An antibody Fv against ribosomal protein uS17c

The binder covered a largely hydrophobic face of the target's strands, rich in isoleucine and valine and edged with charged residues, along with the tail near the C-terminus. The target was small ribosomal subunit protein uS17c from Ochrophyta. Every structure and outcome here came from computer prediction, and none was confirmed by experiment.

Target sequence: MAKKQRIGVVVSDKAEKTVTVAIKIRYQHPKYLKTLTKIKKYLVHDENSSSKIGDIILIEETAPISKRKYWKIKEIISIYQELK

Starting design: VH: EVKLEESGGGLVQPGRSMKLSCVASGFDFNNKVMNWVRQSPEKGLEWIAQIVKIKSVVETYYSDSVKGRFTISRDDSKSSVYLQMKNLRSEDMGIYYCTWAYKNEENWGQGTSVTVSS VL: DVVMTQTPLSLPVSLGDQASISCRSSQSSENLDGVVYLHWYLQKPGQSPKLLIHRISNRASGVPDRFSGSGSGTDFTLKISRVEAEDLGVYFCSQHYMAEQTFGGGTKLELK

The predicted pose of the binder on its target:
């Protein structure tokens, strides 16, 4: 059985080894049959603290890492980086 | 040197279709975020579509003005992004650029001109 | 719907002048992540736009330090401390919300 994968954007990185990822989800309104969108947020395990706010990431479903964390990072695209 | 080269524009009648291409070179095309943006005298710069592909997962996004008529796609083996435009209207006229952003840089092609005239 | 308003529409200058261009957003410019993706571009005649400033005040690679960006809330400014001939052209601001990007109408920087 293939593990679920999603692309989203990191919107919070304040917790240790955990980021919050926002994903835009399309659905059809059941009454008006019109395509709508909503934002869904997931807690994602970031073992190496390798992602940051604004990164576009591929996440993959996994066995629970904690009670509320069922996703891990697979790949990161960083468009913006801090320059020092 | 990063280079983006658009092609496929020209003169087209309203209601007809046209496919634009963008060929990339000088960077690793894989796992990049690509966009189409158009420019016209009447509406200025307008974002049109985005494609994100990471490994085998693809997400596409469209402005409301083109949703249902335009399709963005990519062929990584050819380092190419495409914009299939169907049911063209006069308001779709303009110069179409492909773009990508990476590590605090943003690259634009030189554009390909689309003229919609009856 | 977000509207980005630039002023002035045209800005005549002499070489060596300081120039200031305003960009105002109709709505808060913060994204879901709390970051403001407010960018500035220069388009020279016959060329595509080129990124100058990203995220309000960060110069893109190769952009001279005479270009600076500032602002907060809905009001943003691009300044050029000493205009050179290569700075002439049309300046655009933009902002991103997730995948969507909205551009201002442009400000033409031209010689008197």
């Amino acid at each position: 059985m293939a593990k679920k994968q999603r692309i989203g954007v990191v919107v919070s990185d304040k917790a240790e080894k955990t980021v919050t990822v926002a994903i835009k989800i399309r659905y059809q309104h059941p009454k008006y049959l019109k395509t709508l969108t909503k934002i869904k947020k997931y807690l994602v395990h970031d073992e190496n603290s390798s992602s940051k706010i604004g990164d576009i990431i591929l996440i993959e479903e996994t066995a629970p890492i904690s009670k509320r964390k069922y996703w891990k990072i697979k790949e990161i695209i960083s468009i913006y980086q801090e320059l020092k | 040197e990063v280079k983006l080269e658009e092609s496929g524009g020209g003169l087209v009648q309203p209601g007809r279709s046209m496919k634009l291409s963008c060929v990339a070179s000088g960077f690793d095309f894989n796992n990049k975020v690509m966009n189409w943006v158009r420019q016209s005298p009447e509406k200025g710069l307008e974002w049109i579509a985005q494609i994100v592909k990471i490994k085998s997962v693809v997400e596409t996004y469209y402005s409301d003005s083109v949703k249902g008529r335009f399709t963005i796609s990519r062929d990584d083996s050819k380092s190419s992004v495409y914009l299939q435009m169907k049911n063209l209207r006069s308001e779709d006229m303009g110069i179409y650029y492909c773009t990508w952003a990476y590590k605090n840089e943003e690259n634009w092609g030189q554009g390909t001109s689309v003229t919609v005239s009856s | 719907d977000v509207v980005m308003t630039q002023t002035p529409l045209s800005l005549p200058v002499s070489l060596g002048d300081q120039a200031s261009i305003s960009c105002r957003s109709s709505q808060s410019s913060e994204n879901l992540d709390g970051v403001v993706y407010l960018h500035w571009y220069l388009q020279k005649p016959g060329q595509s736009p080129k990124l100058l400033i990203h995220r309000i005040s960060n110069r893109a690679s190769g952009v001279p330090d005479r270009f600076s960006g500032s602002g907060s809330g809905t009001d943003f400014t691009l300044k050029i401390s000493r205009v050179e001939a290569e700075d002439l052209g049309v300046y655009f601001c933009s902002q991103h919300y997730m995948a969507e990007q909205t551009f201002g109408g442009g400000t033409k920087l031209e010689l008197k």

Numbering runs sequentially along each chain and follows no antibody scheme. Binder residues are labelled heavy or light.

At the start, heavy Val52, Ile54 and Val57 in CDR-H2 lay across a patch that included target Ile7 and Leu58. CDR-H3 made backbone hydrogen bonds to the tail, while several light-chain residues surrounded target Tyr80.

The first trial put lysine in place of heavy Asn31, in CDR-H1. In this model, the change appeared to leave the binder no better or worse at binding. A hydrogen bond to target Glu75 became a salt bridge with some packing, and heavy Val33 reached target Ile79. The charge pair may have offered little once the cost of shedding water was paid. Asparagine stayed.

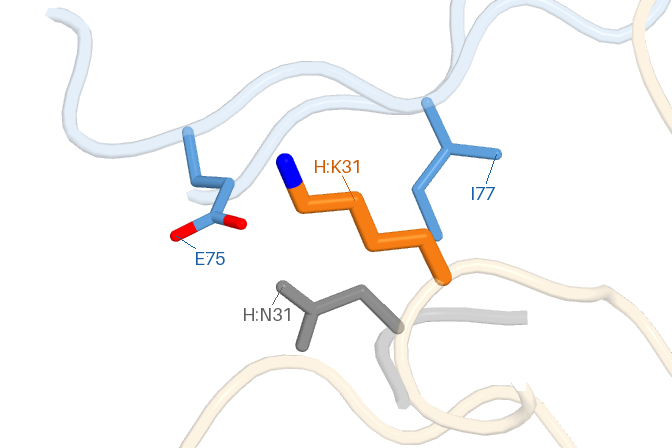
Lysine in place of heavy Asn31, near target Glu75 and Ile77, with the old side chain gray, the new one orange and target residues blue. Throughout, dashed lines are the polar contacts of just the one model drawn; the text counts only contacts that most of the models share.

The second trial put phenylalanine in place of light His54, a framework residue beside CDR-L2. All told, this variant was predicted to bind more strongly. Histidine had packed against target Tyr80 alone, whereas phenylalanine also covered Gln81 and Glu82, suggesting that a larger, less polar ring suited the tail. CDR-H3 adjusted too, giving up backbone bonds to target Ile79 as heavy Lys103 formed one with Tyr80. This became the best design so far.

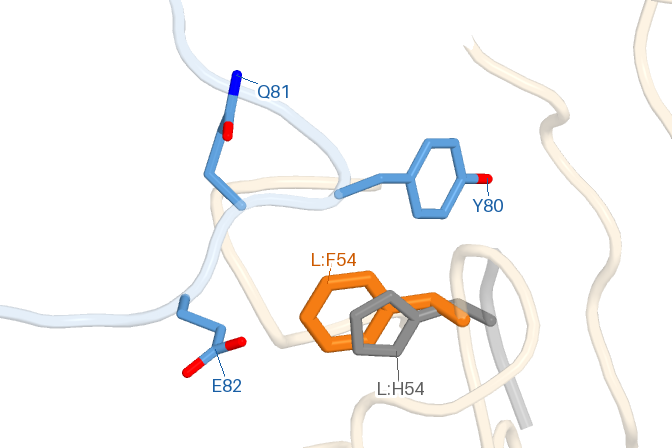
Phenylalanine in place of light His54, with target Tyr80, Gln81 and Glu82.

With isoleucine in place of the new light Phe54, the predicted grip on the target was looser than before. Isoleucine touched only target Tyr80, and heavy Asn104 lost a backbone bond to Gln81. Hydrophobicity alone was apparently not enough, since both histidine and isoleucine lacked the reach of the phenyl ring. Phenylalanine was retained.

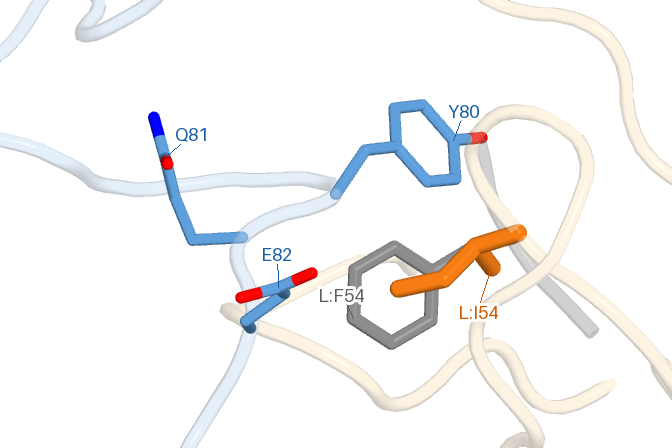
Isoleucine in place of light Phe54, with target Tyr80, Gln81 and Glu82.

Leucine in place of heavy Tyr102, in CDR-H3, appeared to make no difference to modelled binding. Both side chains only grazed target Ser78 and Ile79, so the ring probably had little contact to lose. The change was not kept.

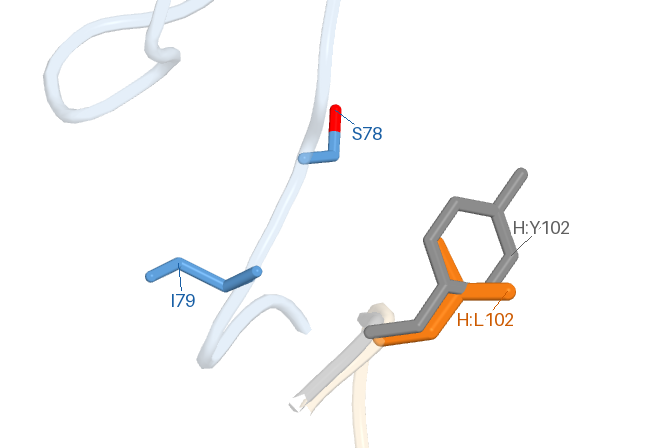
Leucine in place of heavy Tyr102, near target Ser78 and Ile79.

The variant with serine in place of heavy Asn31 was predicted to bind no differently from the best design so far. Serine kept the hydrogen bond to target Glu75 but lost the packing that asparagine by then made against Ile77. Asparagine, lysine and serine all found Glu75, which suggested that various donors would serve here. Asparagine remained.

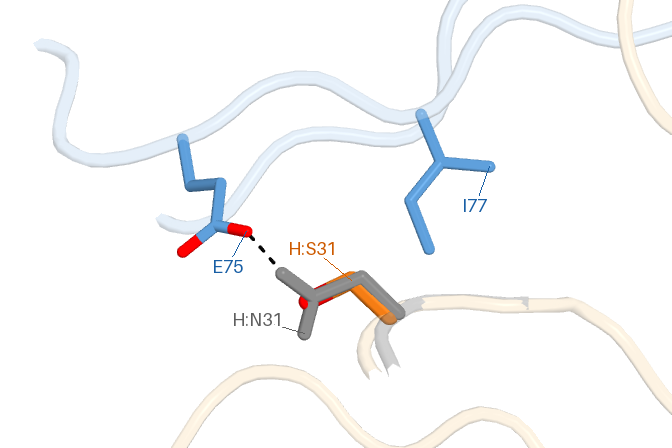
Serine in place of heavy Asn31, with target Glu75 and Ile77.

With tryptophan in place of heavy Val33, in CDR-H1, the computed grip was far looser. Valine had sat just at the edge of contact with target Ile56, Ile77 and Ile79, and the variant could not be placed on the target with confidence. The gap was probably too small for an indole ring, though there were no reliable new contacts to confirm that. Valine stayed.

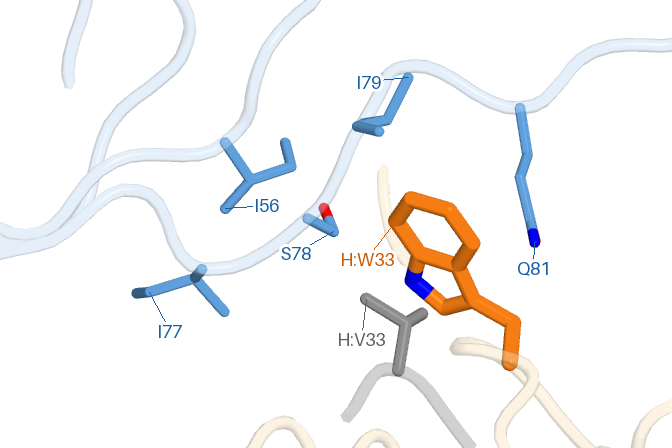
Tryptophan in place of heavy Val33, with target Ile56, Ile77, Ser78, Ile79 and Gln81.

In the model, lysine in place of light Tyr37, in CDR-L1, left the binder much worse at binding. Tyrosine had packed against target Tyr80, while lysine found no stable partner. The binder shifted, losing a salt bridge from heavy Lys55 to target Glu75 and some CDR-H3 packing on the tail. A long, charged side chain may have been hard to accommodate beside Tyr80. The change was dropped.

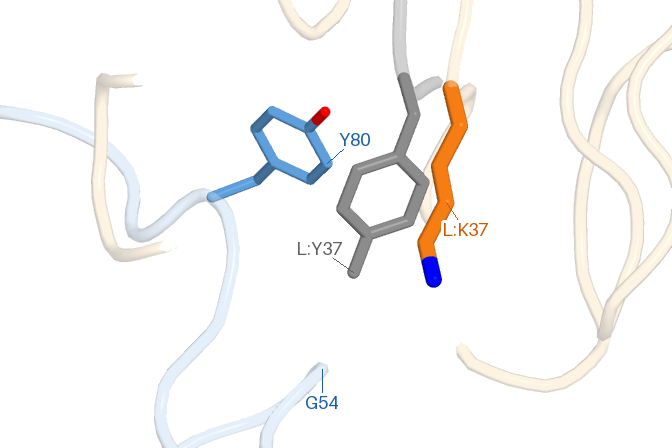
Lysine in place of light Tyr37, with target Gly54 and Tyr80.

The next trial put phenylalanine in place of heavy Ile54, in CDR-H2. Overall, the variant was predicted to bind far more weakly. Isoleucine had nestled among target Ile7, Leu58, Glu75 and Ile77, but with phenylalanine the model settled on no convincing arrangement. A rigid ring plausibly did not fit a site that suited a branched aliphatic side chain. Isoleucine was kept.

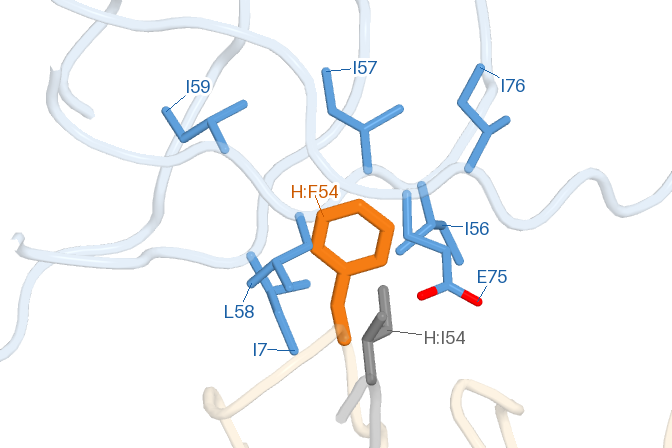
Phenylalanine in place of heavy Ile54, laid onto the earlier pose, with target Ile7, Ile56, Ile57, Leu58, Ile59, Glu75 and Ile76.

Tyrosine in place of heavy Glu106, in CDR-H3, gave a much looser predicted grip. Both residues hydrogen-bonded to target Tyr80 and packed against it, so the direct contacts did not explain the result. Nearby, heavy Lys103 lost its backbone bonds to target Tyr80 and Gln81, although heavy Asn104 gained contacts with Gln81. The bulkier residue may have disturbed the loop's pairing with the tail. Glutamate stayed.

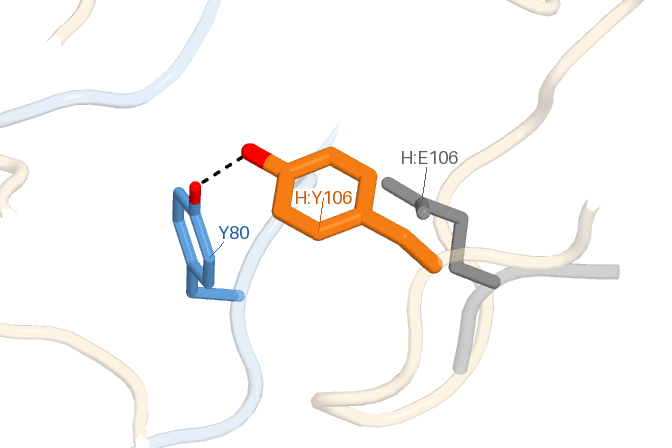
Tyrosine in place of heavy Glu106, with target Tyr80.

In this model, serine in place of light Tyr37 appeared to leave the binder better at binding. Like lysine, serine made no lasting target contact. Light Leu32 also lost its packing against target Ile39, and light His96 its hydrogen bond to Tyr80. However, heavy Val33 now packed against target Ile56, heavy Ile54 against Ile57, and light Val35 against Ile53. A small, neutral residue may have let the binder settle onto the hydrophobic face, and the lysine result could not be blamed simply on losing the ring. Serine joined light Phe54 in the best design so far.

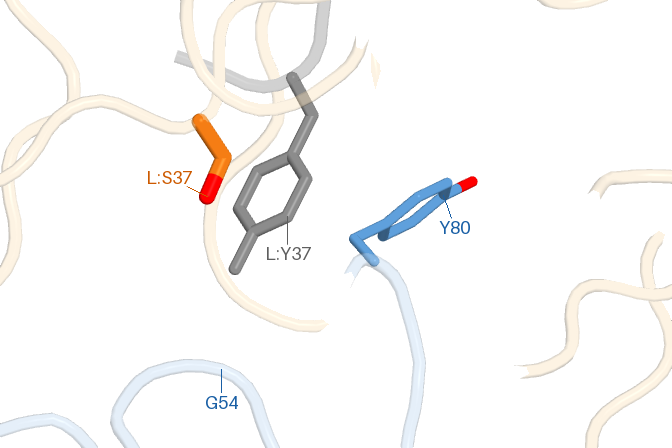
Serine in place of light Tyr37, with target Gly54 and Tyr80.

The variant with leucine in place of heavy Ala101, in CDR-H3, was expected to bind about as well as before. Leucine packed against the same target residues, Ile79 and Tyr80. Small gains at target Glu75 and Gln81 came with losses at Ile77 and Arg26, so the added bulk seemed only to redistribute contacts. Alanine was retained.

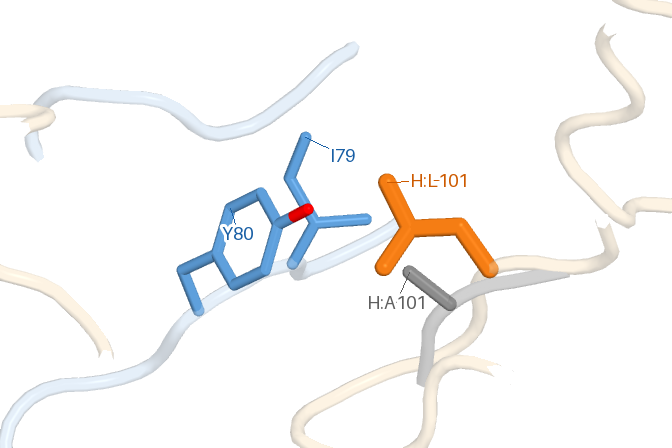
Leucine in place of heavy Ala101, with target Ile79 and Tyr80.

With proline in place of light Val35, in CDR-L1, the modelled grip was no tighter or looser. Proline kept the contact with target Ile53 and added Val11, while heavy Lys103 lost its packing against Ser78. Either compact, nonpolar residue seemed to suit this patch, and valine stayed.

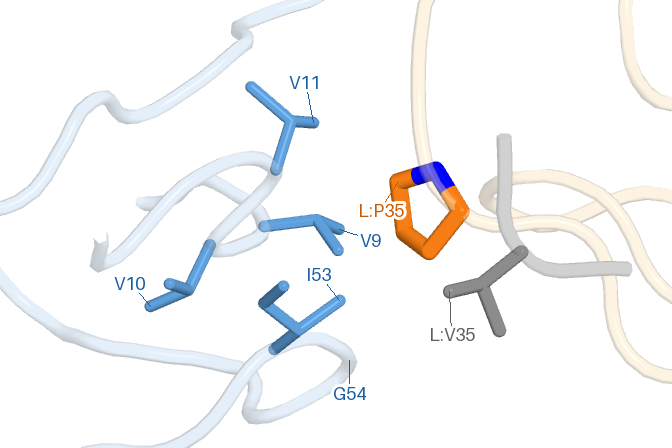
Proline in place of light Val35, with the old binder laid onto the new pose and target Val9, Val10, Val11, Ile53 and Gly54 drawn.

Leucine in place of heavy Ile54 appeared to leave predicted binding about where it was. It kept all of isoleucine's partners and added target Ile56, while heavy Asn31 lost its hydrogen bond to Glu75. Set beside the phenylalanine trial, this suggested that the site tolerated different branching at the same size much better than a larger ring. Isoleucine remained.

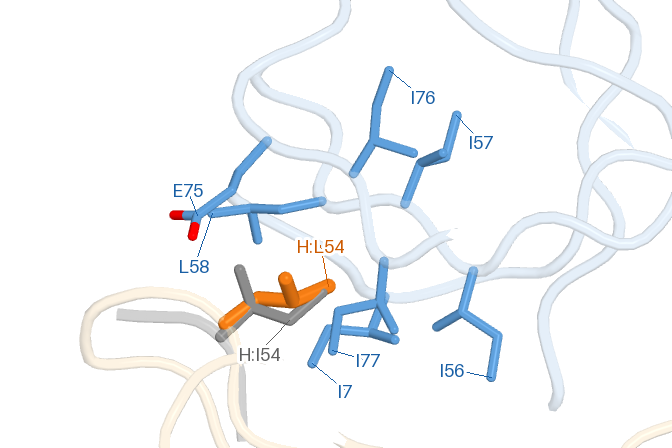
Leucine in place of heavy Ile54, with target Ile7, Ile56, Ile57, Leu58, Glu75, Ile76 and Ile77.

Another trial put tyrosine in place of heavy Lys32, in CDR-H1. On balance, this variant was predicted to bind more strongly. Both residues only brushed target Ile77, so direct contact did not account for the gain. Heavy Ile54 added packing against target Ile56 and heavy Lys55 against Glu75, while heavy Ala101 lost Tyr80 and light Met98 lost Ile39. Tyrosine may have helped position the neighbouring loops. It was carried into the best design so far.

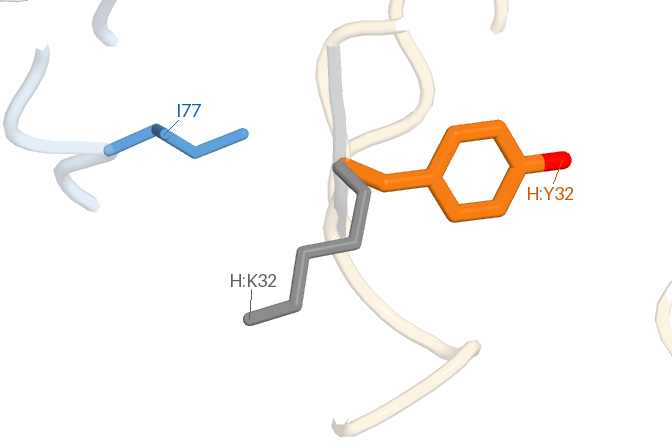
Tyrosine in place of heavy Lys32, near target Ile77.

With glutamate in place of heavy Lys103, in CDR-H3, the computed grip was far looser than before. Lysine had made backbone hydrogen bonds with target Ser78, Tyr80 and Gln81 and packed against Ser78 and Leu83. In the variant the binder moved, and glutamate paired through its backbone with target Lys31 instead. The reversed charge may have disfavored a tail containing Glu82, although lysine had formed no salt bridge there. Lysine was kept.

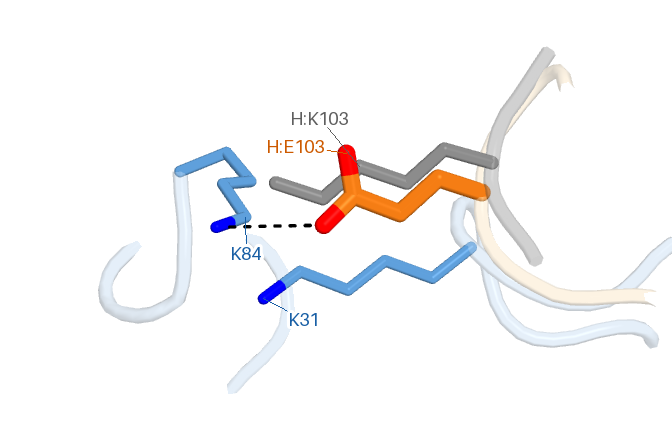
Glutamate in place of heavy Lys103, with the old binder laid onto the new pose and target Lys31 and Lys84 drawn.

In the model, asparagine in place of light Arg55, in CDR-L2, left binding essentially unchanged. It preserved the hydrogen bond to the backbone of target Tyr80 but lost the packing against that residue. Arginine's length and charge therefore seemed dispensable, though the change was not adopted.

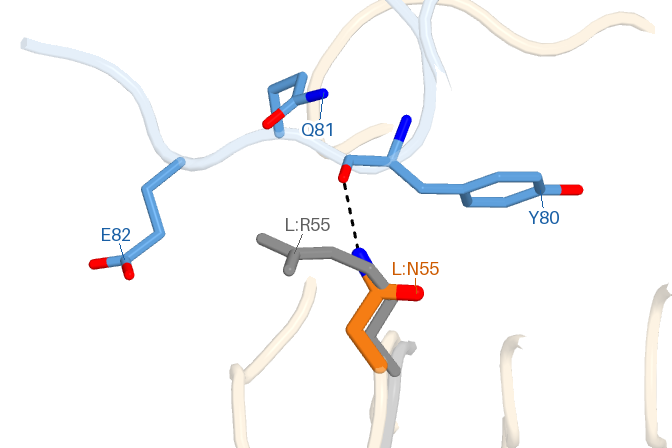
Asparagine in place of light Arg55, with target Tyr80, Gln81 and Glu82.

The variant with lysine in place of heavy Tyr102 was predicted to bind much as before. Tyrosine had skimmed target Ile77, Ser78 and Ile79, and lysine skimmed only Ser78. As with leucine, the position appeared to contribute little directly. Tyrosine stayed.

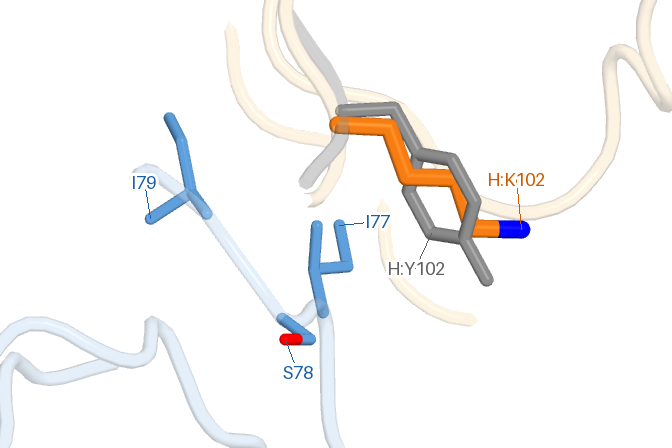
Lysine in place of heavy Tyr102, near target Ile77, Ser78 and Ile79.

The best design overall carried phenylalanine in place of light His54, serine in place of light Tyr37 and tyrosine in place of heavy Lys32. It was predicted to bind far better than the starting design, and its interface was modelled with confidence.

Final design: VH: EVKLEESGGGLVQPGRSMKLSCVASGFDFNNYVMNWVRQSPEKGLEWIAQIVKIKSVVETYYSDSVKGRFTISRDDSKSSVYLQMKNLRSEDMGIYYCTWAYKNEENWGQGTSVTVSS VL: DVVMTQTPLSLPVSLGDQASISCRSSQSSENLDGVVSLHWYLQKPGQSPKLLIFRISNRASGVPDRFSGSGSGTDFTLKISRVEAEDLGVYFCSQHYMAEQTFGGGTKLELK

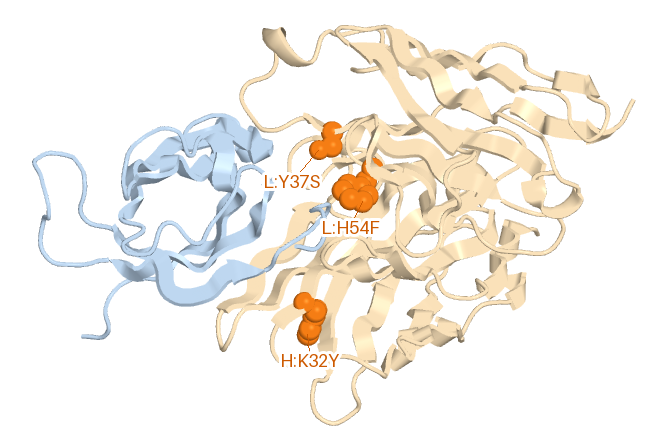
The whole final complex, with the target pale blue, the binder pale orange and side chains that differ from the start as orange spheres.

On the strand face around target Ile7, Ile56, Leu58 and Ile77, the predictions favored compact aliphatic side chains: isoleucine or leucine at heavy 54, supported by valines at heavy 33, 52 and 57. At the tail, they favored phenylalanine at light 54 across target Tyr80, Gln81 and Glu82, with heavy Glu106 bonded to Tyr80 and the backbones of heavy Lys103 and Asn104 paired with the target's own.

They also favored small, neutral serine at light 37 and tyrosine at heavy 32, both apparently acting indirectly. There was more freedom at heavy 31 and light 55, where different hydrogen-bond donors served, at heavy 101 and light 35, where the nonpolar alternatives were tolerated, and at heavy 102. The predictions argued against large aromatic rings at heavy 33, 54 and 106, isoleucine at light 54, lysine at light 37 and glutamate at heavy 103, and against any change that pulls CDR-H3 out of its backbone pairing with the tail.